# Mutating a minibinder against a VOC domain-containing protein

The target was a VOC domain-containing protein from Gammaproteobacteria.

Target sequence: MSGNSARNTAINGIHHLAFGTKSSKYTYEFYAEKLGMPLVRTENHRQKGGYFRHYFFDMGRDQYLGFFEIHDVGENEEYRTDLSTGLGMPIWVNHIAFDVGSKENFDLLNARCEEKGIAPRRVADHGWCQSLYMVDPNMIMVEFVYTCDPKAFRDQTPEQAYDLLFNTPKEDIPEESRKKSTKVGG

Starting binder: MKKLNKDDIFIKNFIKDLKKGERAYSDLIDVDPEVWEEIVELFLDSSPDFSSSKELREKVIKVLEEYLKK

Here is the predicted structure of the unmutated complex.
């Protein structure tokens, strides 16, 4: 038995995410002012030799996007917030994908980004969804996505998904087919 | 205009550190917004099969060197 069993319903989604920032001024501007995720909580804590600020933006559905601004906490003289490139990965590896629920909301968000001056950004069609990509002030890739075709995303059984992950040798992996993104805005 | 302001000094040091792999791109957030947007565009245009860390680093350095010439 693979252990890829039914979803554990005691897990009820995401309460919050947390990332680092060195630039709370720009992070607040990007998420609260430009994207419309209001700042709803800030916790300031003194820790031996230093302090940090932990604050939260409302992303809807009682789910929150959190950041830490860190000062002299731990042994790190200079920390990196670049979630992928700071760890030696392409920027698109570690990213946040927010659900916008519908094409209408996707279009409204893209228009808001144009009005508020979020540039550059890219639109991509993945077949099962449409995505808007941008980069935040911490060099973290941010995506906004709605599902066009839920059946296409969920067209594998748990057993098939497991088998594809663990039993597809390198030589059986097809040529890369994801390539369509379109520059949007100015 | 003279090019020896604090931003020019920061950018020169940034380029030196970046060539050694010792600098994070997010540290450029306070530089000219046009420069930041140009750098972000380089990363948004990258491909999954792009062997990209070194090539992108070189492109970022070129953007910064052109900025210093102005």
């Amino acid at each position: 038995m693979s252990g890829n069993s039914a979803r554990n319903t005691a897990i009820n989604g995401i309460h919050h995410l947390a990332f680092g920032t060195k630039s709370s001024k720009y992070t607040y501007e990007f998420y609260a002012e430009k994207l419309g995720m209001p700042l709803v909580r800030t916790e300031n804590h003194r820790q031996k030799g230093g302090y940090f600020r932990h604050y939260f933006f409302d992303m809807g559905r009682d789910q929150y996007l959190g950041f830490f601004e860190i000062h002299d906490v731990g042994e790190n003289e200079e920390y990196r917030t670049d979630l992928s490139t700071g760890l030696g990965m392409p920027i698109w590896v570690n990213h946040i994908a927010f659900d916008v629920g519908s094409k209408e909301n996707f279009d409204l968000l893209n228009a808001r980004c144009e009005e508020k001056g979020i540039a550059p950004r890219r639109v991509a069609d993945h077949g099962w969804c449409q995505s808007l990509y941008m980069v935040d002030p911490n060099m973290i890739m941010v995506e906004f996505v709605y599902t066009c075709d839920p059946k296409a995303f969920r067209d594998q059984t748990p057993e098939q998904a497991y088998d594809l992950l663990f039993n597809t040798p390198k030589e059986d992996i097809p040529e890369e087919s994801r390539k369509k993104s379109t520059k949007v805005g100015g | 205009m003279k090019k020896l302001n604090k931003d020019d000094i920061f950018i020169k040091n940034f380029i030196k550190d970046l060539k050694k792999g010792e600098r994070a791109y997010s540290d450029l957030i306070d530089v000219d917004p046009e420069v930041w947007e140009e750098i972000v565009e380089l990363f948004l245009d990258s491909s999954p099969d792009f062997s990209s860390s070194k090539e992108l680093r070189e492109k970022v350095i070129k953007v910064l060197e052109e900025y210093l010439k102005k």

All structures and binding outcomes here were computed, and none was measured.

## Helix 3 and its surroundings

The first variant of the binder was Ser47→Met/Ser53→Asn. Ser47, in helix 3, grazed the target's Trp92, and Ser53, in helix 4, grazed its Gly88. The variant was predicted to bind worse, so the starting design remained the incumbent, the best design so far. Met47 lay against target Trp92, Tyr133 and Met141, and Asn53 hydrogen-bonded to the target backbone. However, binder Tyr25 and Ser26 lost their hydrogen bonds to target Asp82, which may have outweighed those gains.

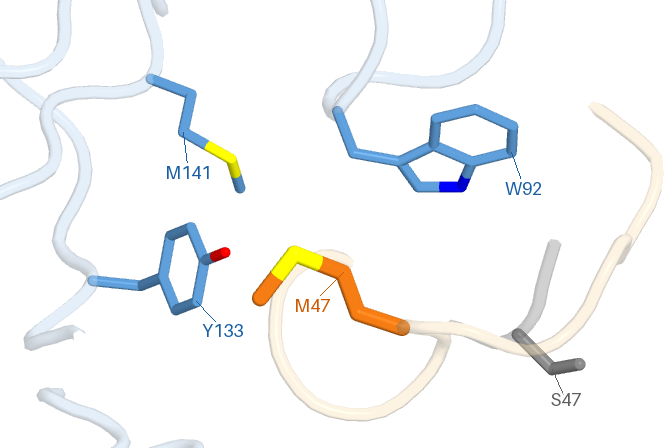
Ser47→Met with target Trp92, Tyr133 and Met141, showing the old side chain in gray, the new one in orange and target residues in blue. Here and below, any dashes link polar atoms that lie close in one sampled model; a bond that most other predictions lack is treated as absent in the text.

Next came Ile29→Val/Pro33→Lys/Pro48→Asp. Ile29, in helix 2, rested on the target's Tyr26 and Pro137. In helix 3, Pro33 had no lasting contact and Pro48 brushed target Arg178. These mutations helped predicted binding, and all three were carried forward. Val29 kept the same partners and Lys33 stayed free, while Asp48 met target Lys180 and hydrogen-bonded to Ser181. An acid suits that basic loop and plausibly contributed, though it was not tested alone.

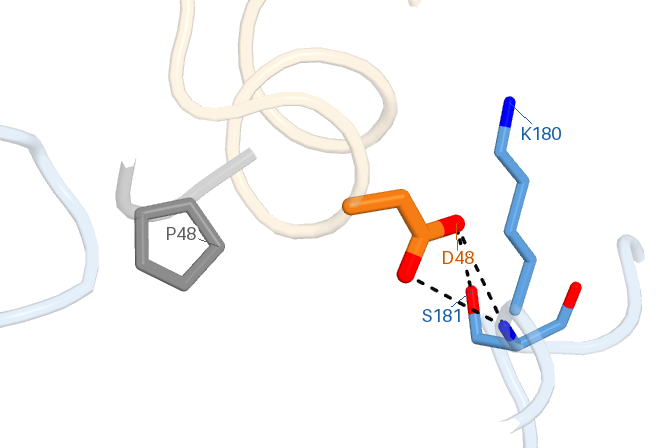
Pro48→Asp with target Lys180 and Ser181, the old binder superimposed on the new pose.

In Arg23→Lys/Phe43→Leu, the loop residue Arg23 had skimmed target Arg80, while Phe43 in helix 3 had covered target Thr85, Ile91 and Met139. This variant was modelled as binding far less tightly than the incumbent. Lys23 remained peripheral, but Leu43 no longer reached Thr85, and binder Leu44 lost target Arg121 and Tyr133. The smaller side chain probably underfilled this hydrophobic patch.

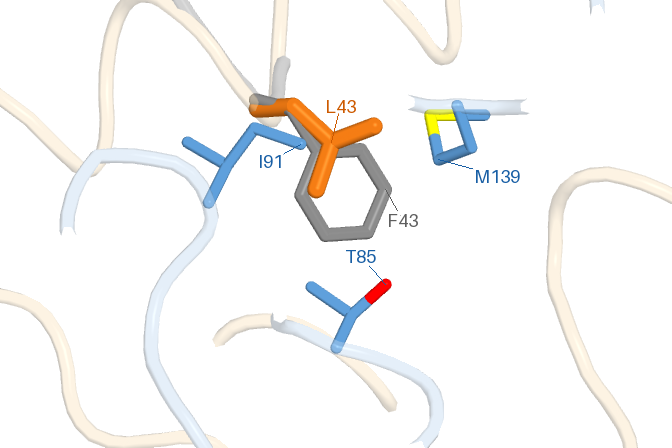
Phe43→Leu with target Thr85, Ile91 and Met139.

Arg23→Trp/Glu41→Lys altered the same loop position along with a helix 3 glutamate, which touched target Pro120 and formed salt bridges with Arg122 and Lys183. With these mutations, predicted affinity fell sharply. Trp23 made a backbone hydrogen bond to target Arg80, but binder Gly21 lost its own. Lys41 gave up the salt bridges and sat near the like-charged Lys183, a likely source of repulsion.

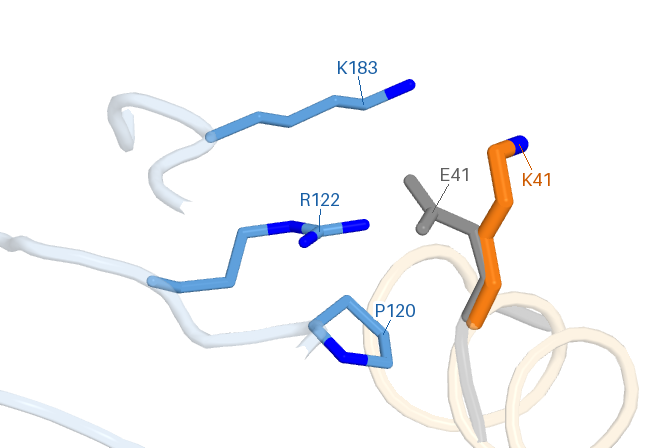
Glu41→Lys with target Pro120, Arg122 and Lys183.

## Along helices 2 and 3

Tyr25→Val/Ser26→Lys replaced neighbours in helix 2. Tyr25 lay on target Thr85 and Met139, with a backbone hydrogen bond to Asp82, and Ser26 hydrogen-bonded to target Thr81 and Asp82. The variant was predicted to engage the target much more weakly than the incumbent did. No reliable bound arrangement emerged. Valine offers less surface than tyrosine, and lysine may be too long for serine's close polar contacts.

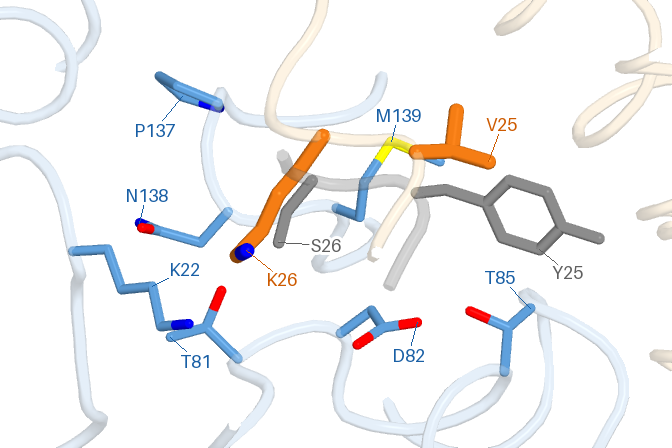
Tyr25→Val/Ser26→Lys with target residues including Thr81, Asp82, Thr85 and Met139.

Asp30→Asn/Glu41→Tyr changed a helix 2 aspartate that hydrogen-bonded to the target's Tyr26, together with the salt-bridging Glu41. The computed interface was far worse. Asn30 preserved the hydrogen bond, and Tyr41 touched target Pro120 and Lys183 but could not form salt bridges. Since both replacements for Glu41 accompanied large setbacks, its negative charge probably mattered.

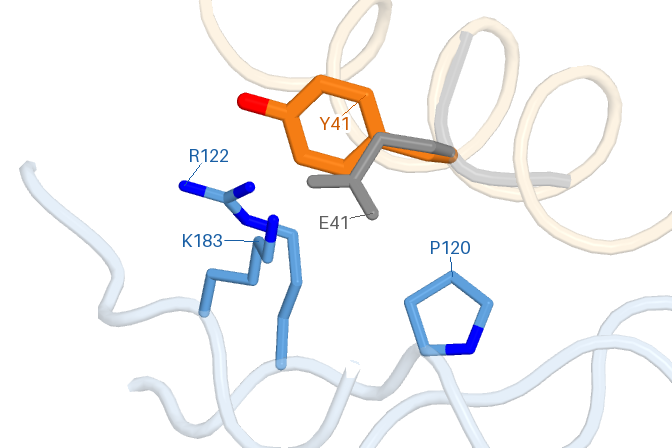
Glu41→Tyr with target Pro120, Arg122 and Lys183.

In Lys19→Arg/Trp36→Arg/Ser51→Leu, only Trp36 had been in steady contact, lying in helix 3 against target Pro137 and Met139. The combination greatly hindered predicted binding. Arg19 and Leu51 stayed clear of the target, while Arg36 traded the ring's contacts for a hydrogen bond to the backbone of target Asp136. A charged chain was probably a poor cover for that nonpolar surface.

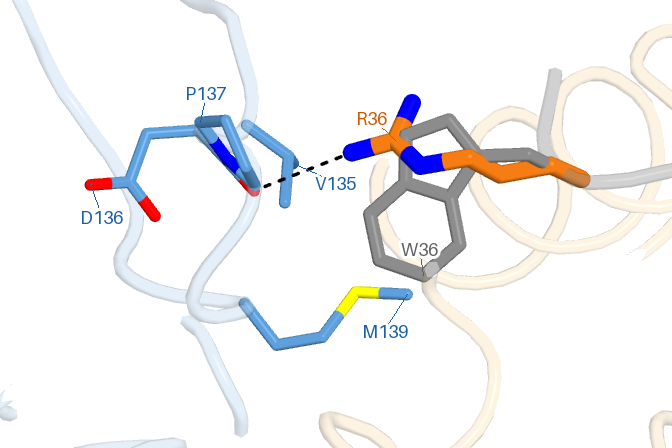
Trp36→Arg with target Val135, Asp136, Pro137 and Met139.

## The edges of the interface

Asp30→Gly/Ser47→Met removed the side chain bonded to the target's Tyr26 and enlarged the serine now resting on its Trp92. This variant was expected to bind more tightly and became the incumbent. Gly30 only grazed Tyr26, but Met47 spread across target Trp92, Arg122, Tyr133 and Met141, adding a backbone hydrogen bond to Arg178.

A flexible, nonpolar side chain suits that largely hydrophobic surface. Yet Met47 had also been in the first variant, with a different companion mutation and before Asp48 arrived. This time the hydrogen bonds to target Asp82 survived. Any benefit from methionine therefore seemed to depend on context, and Gly30 may have contributed too.

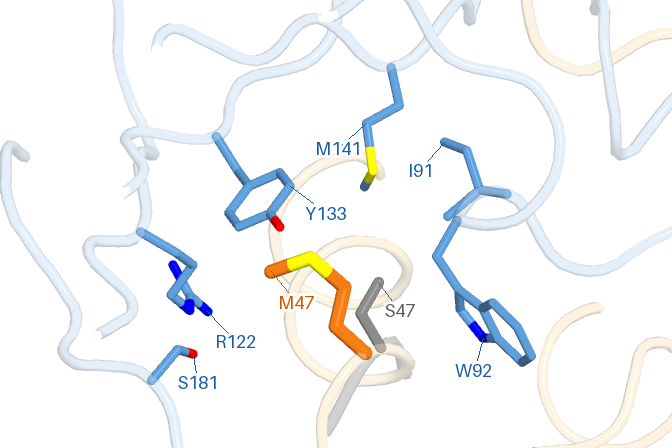
Ser47→Met with target residues including Trp92, Arg122, Tyr133 and Met141.

Asp8→Arg/Asn13→Gln/Arg23→Val combined two helix 1 positions lacking steady contacts with the arginine that skimmed target Arg80. Predicted affinity held about level, and the incumbent stayed. None of the new residues gained a contact, as might be expected outside the core. This tolerance at position 23 suggested that the earlier setbacks involving it owed more to positions 43 and 41.

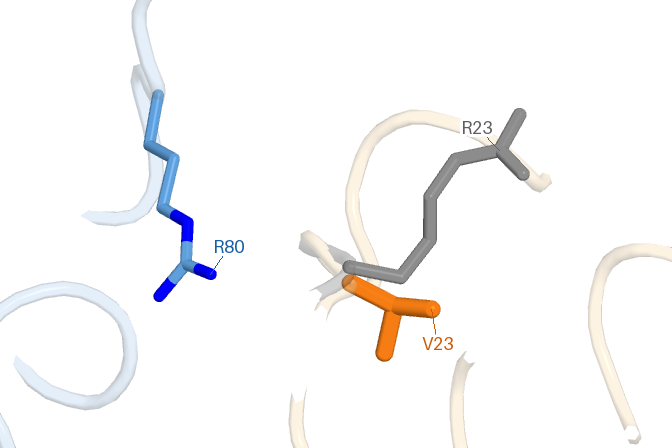
Arg23→Val with target Arg80.

Gly30→Phe/Phe43→Leu/Asp48→Tyr altered the glycine near the target's Tyr26, the ring over its Thr85, Ile91 and Met139, and the acid bonded to its Ser181. Modelled engagement was far weaker than the incumbent's, and the binder could not be placed reliably. Leu43 was again a suspect, but added bulk at 30 or lost hydrogen bonds at 48 could also have been responsible.

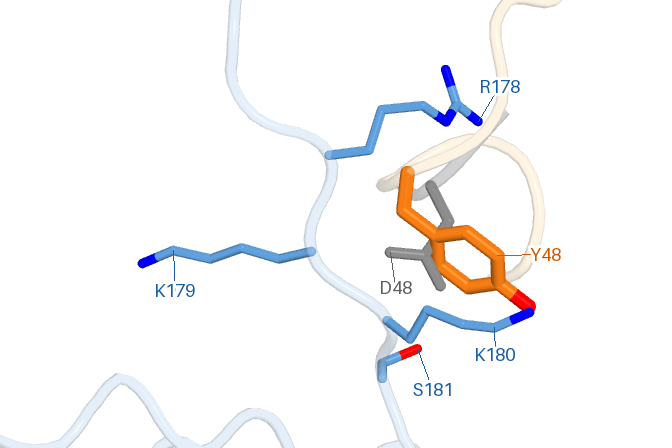
Asp48→Tyr with target Arg178, Lys179, Lys180 and Ser181.

## The target's strands and the loop around Asp82

Ser26→Glu/Leu44→Phe enlarged the serine bonded to target Thr81 and Asp82, and the helix 3 leucine seated on target Pro120 to Arg122 and Tyr133 to Val135. The variant was predicted to bind far worse. Glu26 gained a salt bridge to target Lys22 but brought its charge close to Asp82. Phe44 reached target Met141 and lost Arg121, while binder Glu41 lost its bridge to Lys183. Repulsion, crowding or both may have outweighed the new contacts.

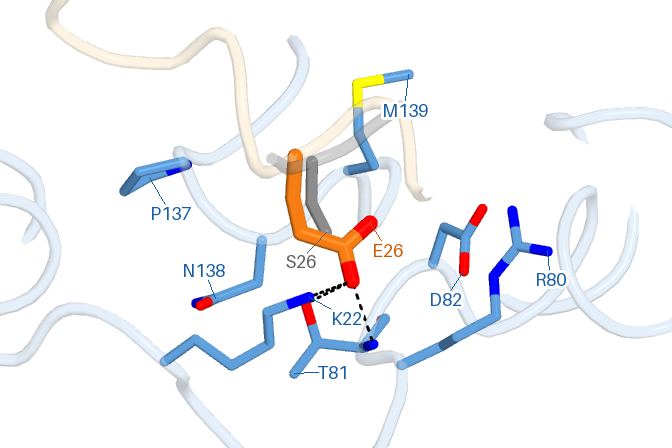
Ser26→Glu with target residues including Lys22, Thr81 and Asp82.

In Glu22→Asp/Val40→Ala/Leu44→Ala, the loop residue Glu22 had only brushed target Arg80. Val40, a helical turn from the strand-facing Leu44, had rested on target Pro120 and Val135. These mutations severely hindered predicted binding, leaving no dependable model of the complex. Two alanines probably hollowed out the hydrophobic centre.

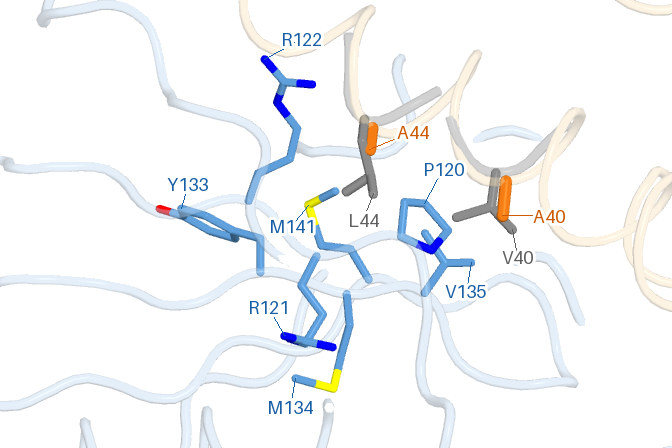
Val40→Ala/Leu44→Ala with target residues including Pro120, Arg122, Tyr133 and Val135.

Glu22→Tyr/Leu44→Trp/Phe50→Trp enlarged the peripheral Glu22, the central Leu44 and a loop phenylalanine touching target Trp92. The variant was computed to bind much less tightly than the incumbent. Tyr22 stayed marginal, Trp50 added target Glu176, and Trp44 hydrogen-bonded to the backbone of target Pro120. However, binder Met47 lost target Arg122 and Tyr133, suggesting that the large ring at 44 displaced its neighbour.

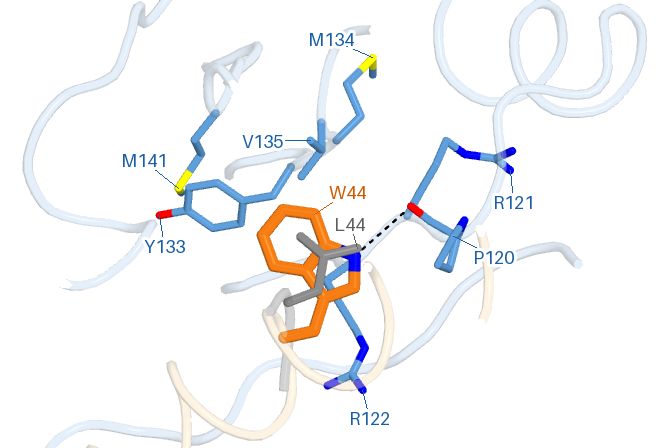
Leu44→Trp with target residues including Pro120, Arg122, Tyr133 and Met141.

Ala24→Gly/Ser53→Asn changed a loop alanine resting on target Arg80 and a serine that now had no steady partner. Predicted affinity was essentially unchanged, so neither mutation was kept. Gly24 only grazed target Arg80 and Asp82, while Asn53 hydrogen-bonded to the backbone of target Met89. Either both changes mattered little or their effects cancelled.

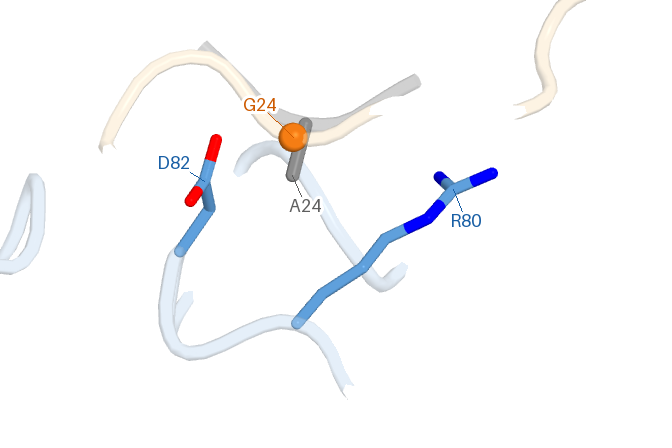
Ala24→Gly with target Arg80 and Asp82.

Glu22→Arg/Val40→Leu/Leu44→Trp revisited the glutamate near target Arg80 and the hydrophobic pair over target Pro120 and Val135. The variant was expected to engage the target far more weakly than the incumbent did. Arg22 remained peripheral and Leu40 kept valine's partners. With Trp44 present, binder Met47 again lost target Arg122 and Tyr133, which strengthened the case for crowding.

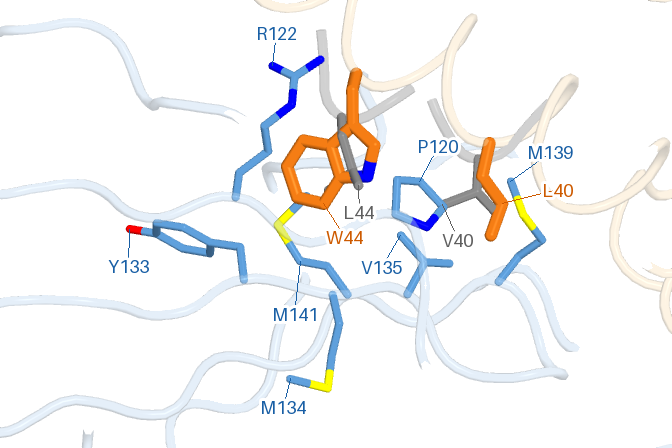
Val40→Leu/Leu44→Trp with target residues including Pro120, Arg122, Tyr133 and Val135.

Ser26→Trp/Val40→Tyr/Phe43→Met replaced the serine bonded to target Thr81 and Asp82, the valine on its Pro120 and Val135, and the ring over its Thr85, Ile91 and Met139. The predicted interface was far worse, with no trustworthy placement of the binder. Large rings at 26 and 40 may not have fitted, though their effects could not be separated from that of Met43.

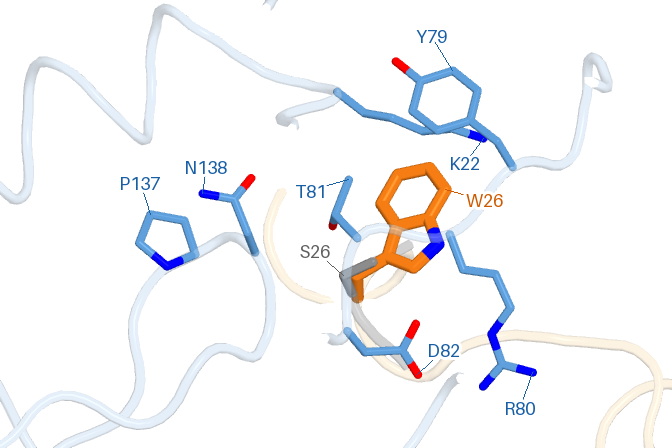
Ser26→Trp with target residues including Thr81, Asp82 and Asn138.

## What the target asks of a binder

The best design carried Ile29→Val/Asp30→Gly/Pro33→Lys/Ser47→Met/Pro48→Asp. It was predicted to bind far better than the start, with a confidently modelled interface.

Final binder: MKKLNKDDIFIKNFIKDLKKGERAYSDLVGVDKEVWEEIVELFLDSMDDFSSSKELREKVIKVLEEYLKK

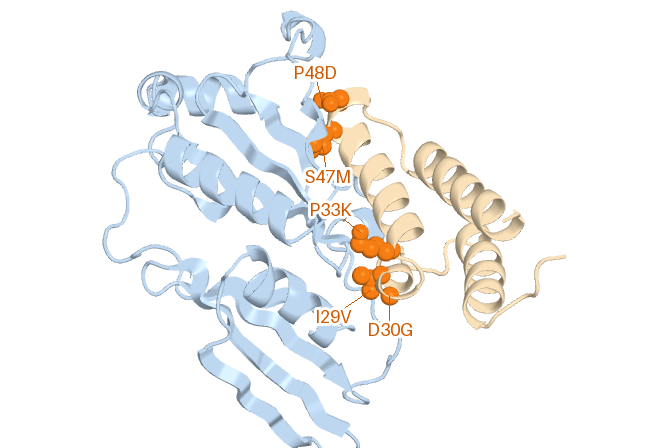
The final complex, with the target in pale blue, the binder in pale orange and side chains that differ from the start as orange spheres.

Every variant combined mutations, so preferences at single positions are inferences. The predictions favor a closely fitted hydrophobic face on binder helix 3: a large aromatic at 36, valine at 40, phenylalanine at 43 and leucine at 44. In the right context, methionine at 47 extends that face toward the target's Trp92 and Tyr133. Acids at binder positions 41, 45 and 48 complement target Arg122, Lys183 and the loop around Lys180.

On helix 2, the predictions favor keeping Tyr25 against target Thr85 and Met139, and a small hydrogen-bonding residue at 26 beside target Thr81 and Asp82. They argue against bulk or charge at binder position 26, a charged replacement for Trp36, loss of the acid at 41, a smaller side chain at 43, and either shrinking or enlarging the pair at 40 and 44.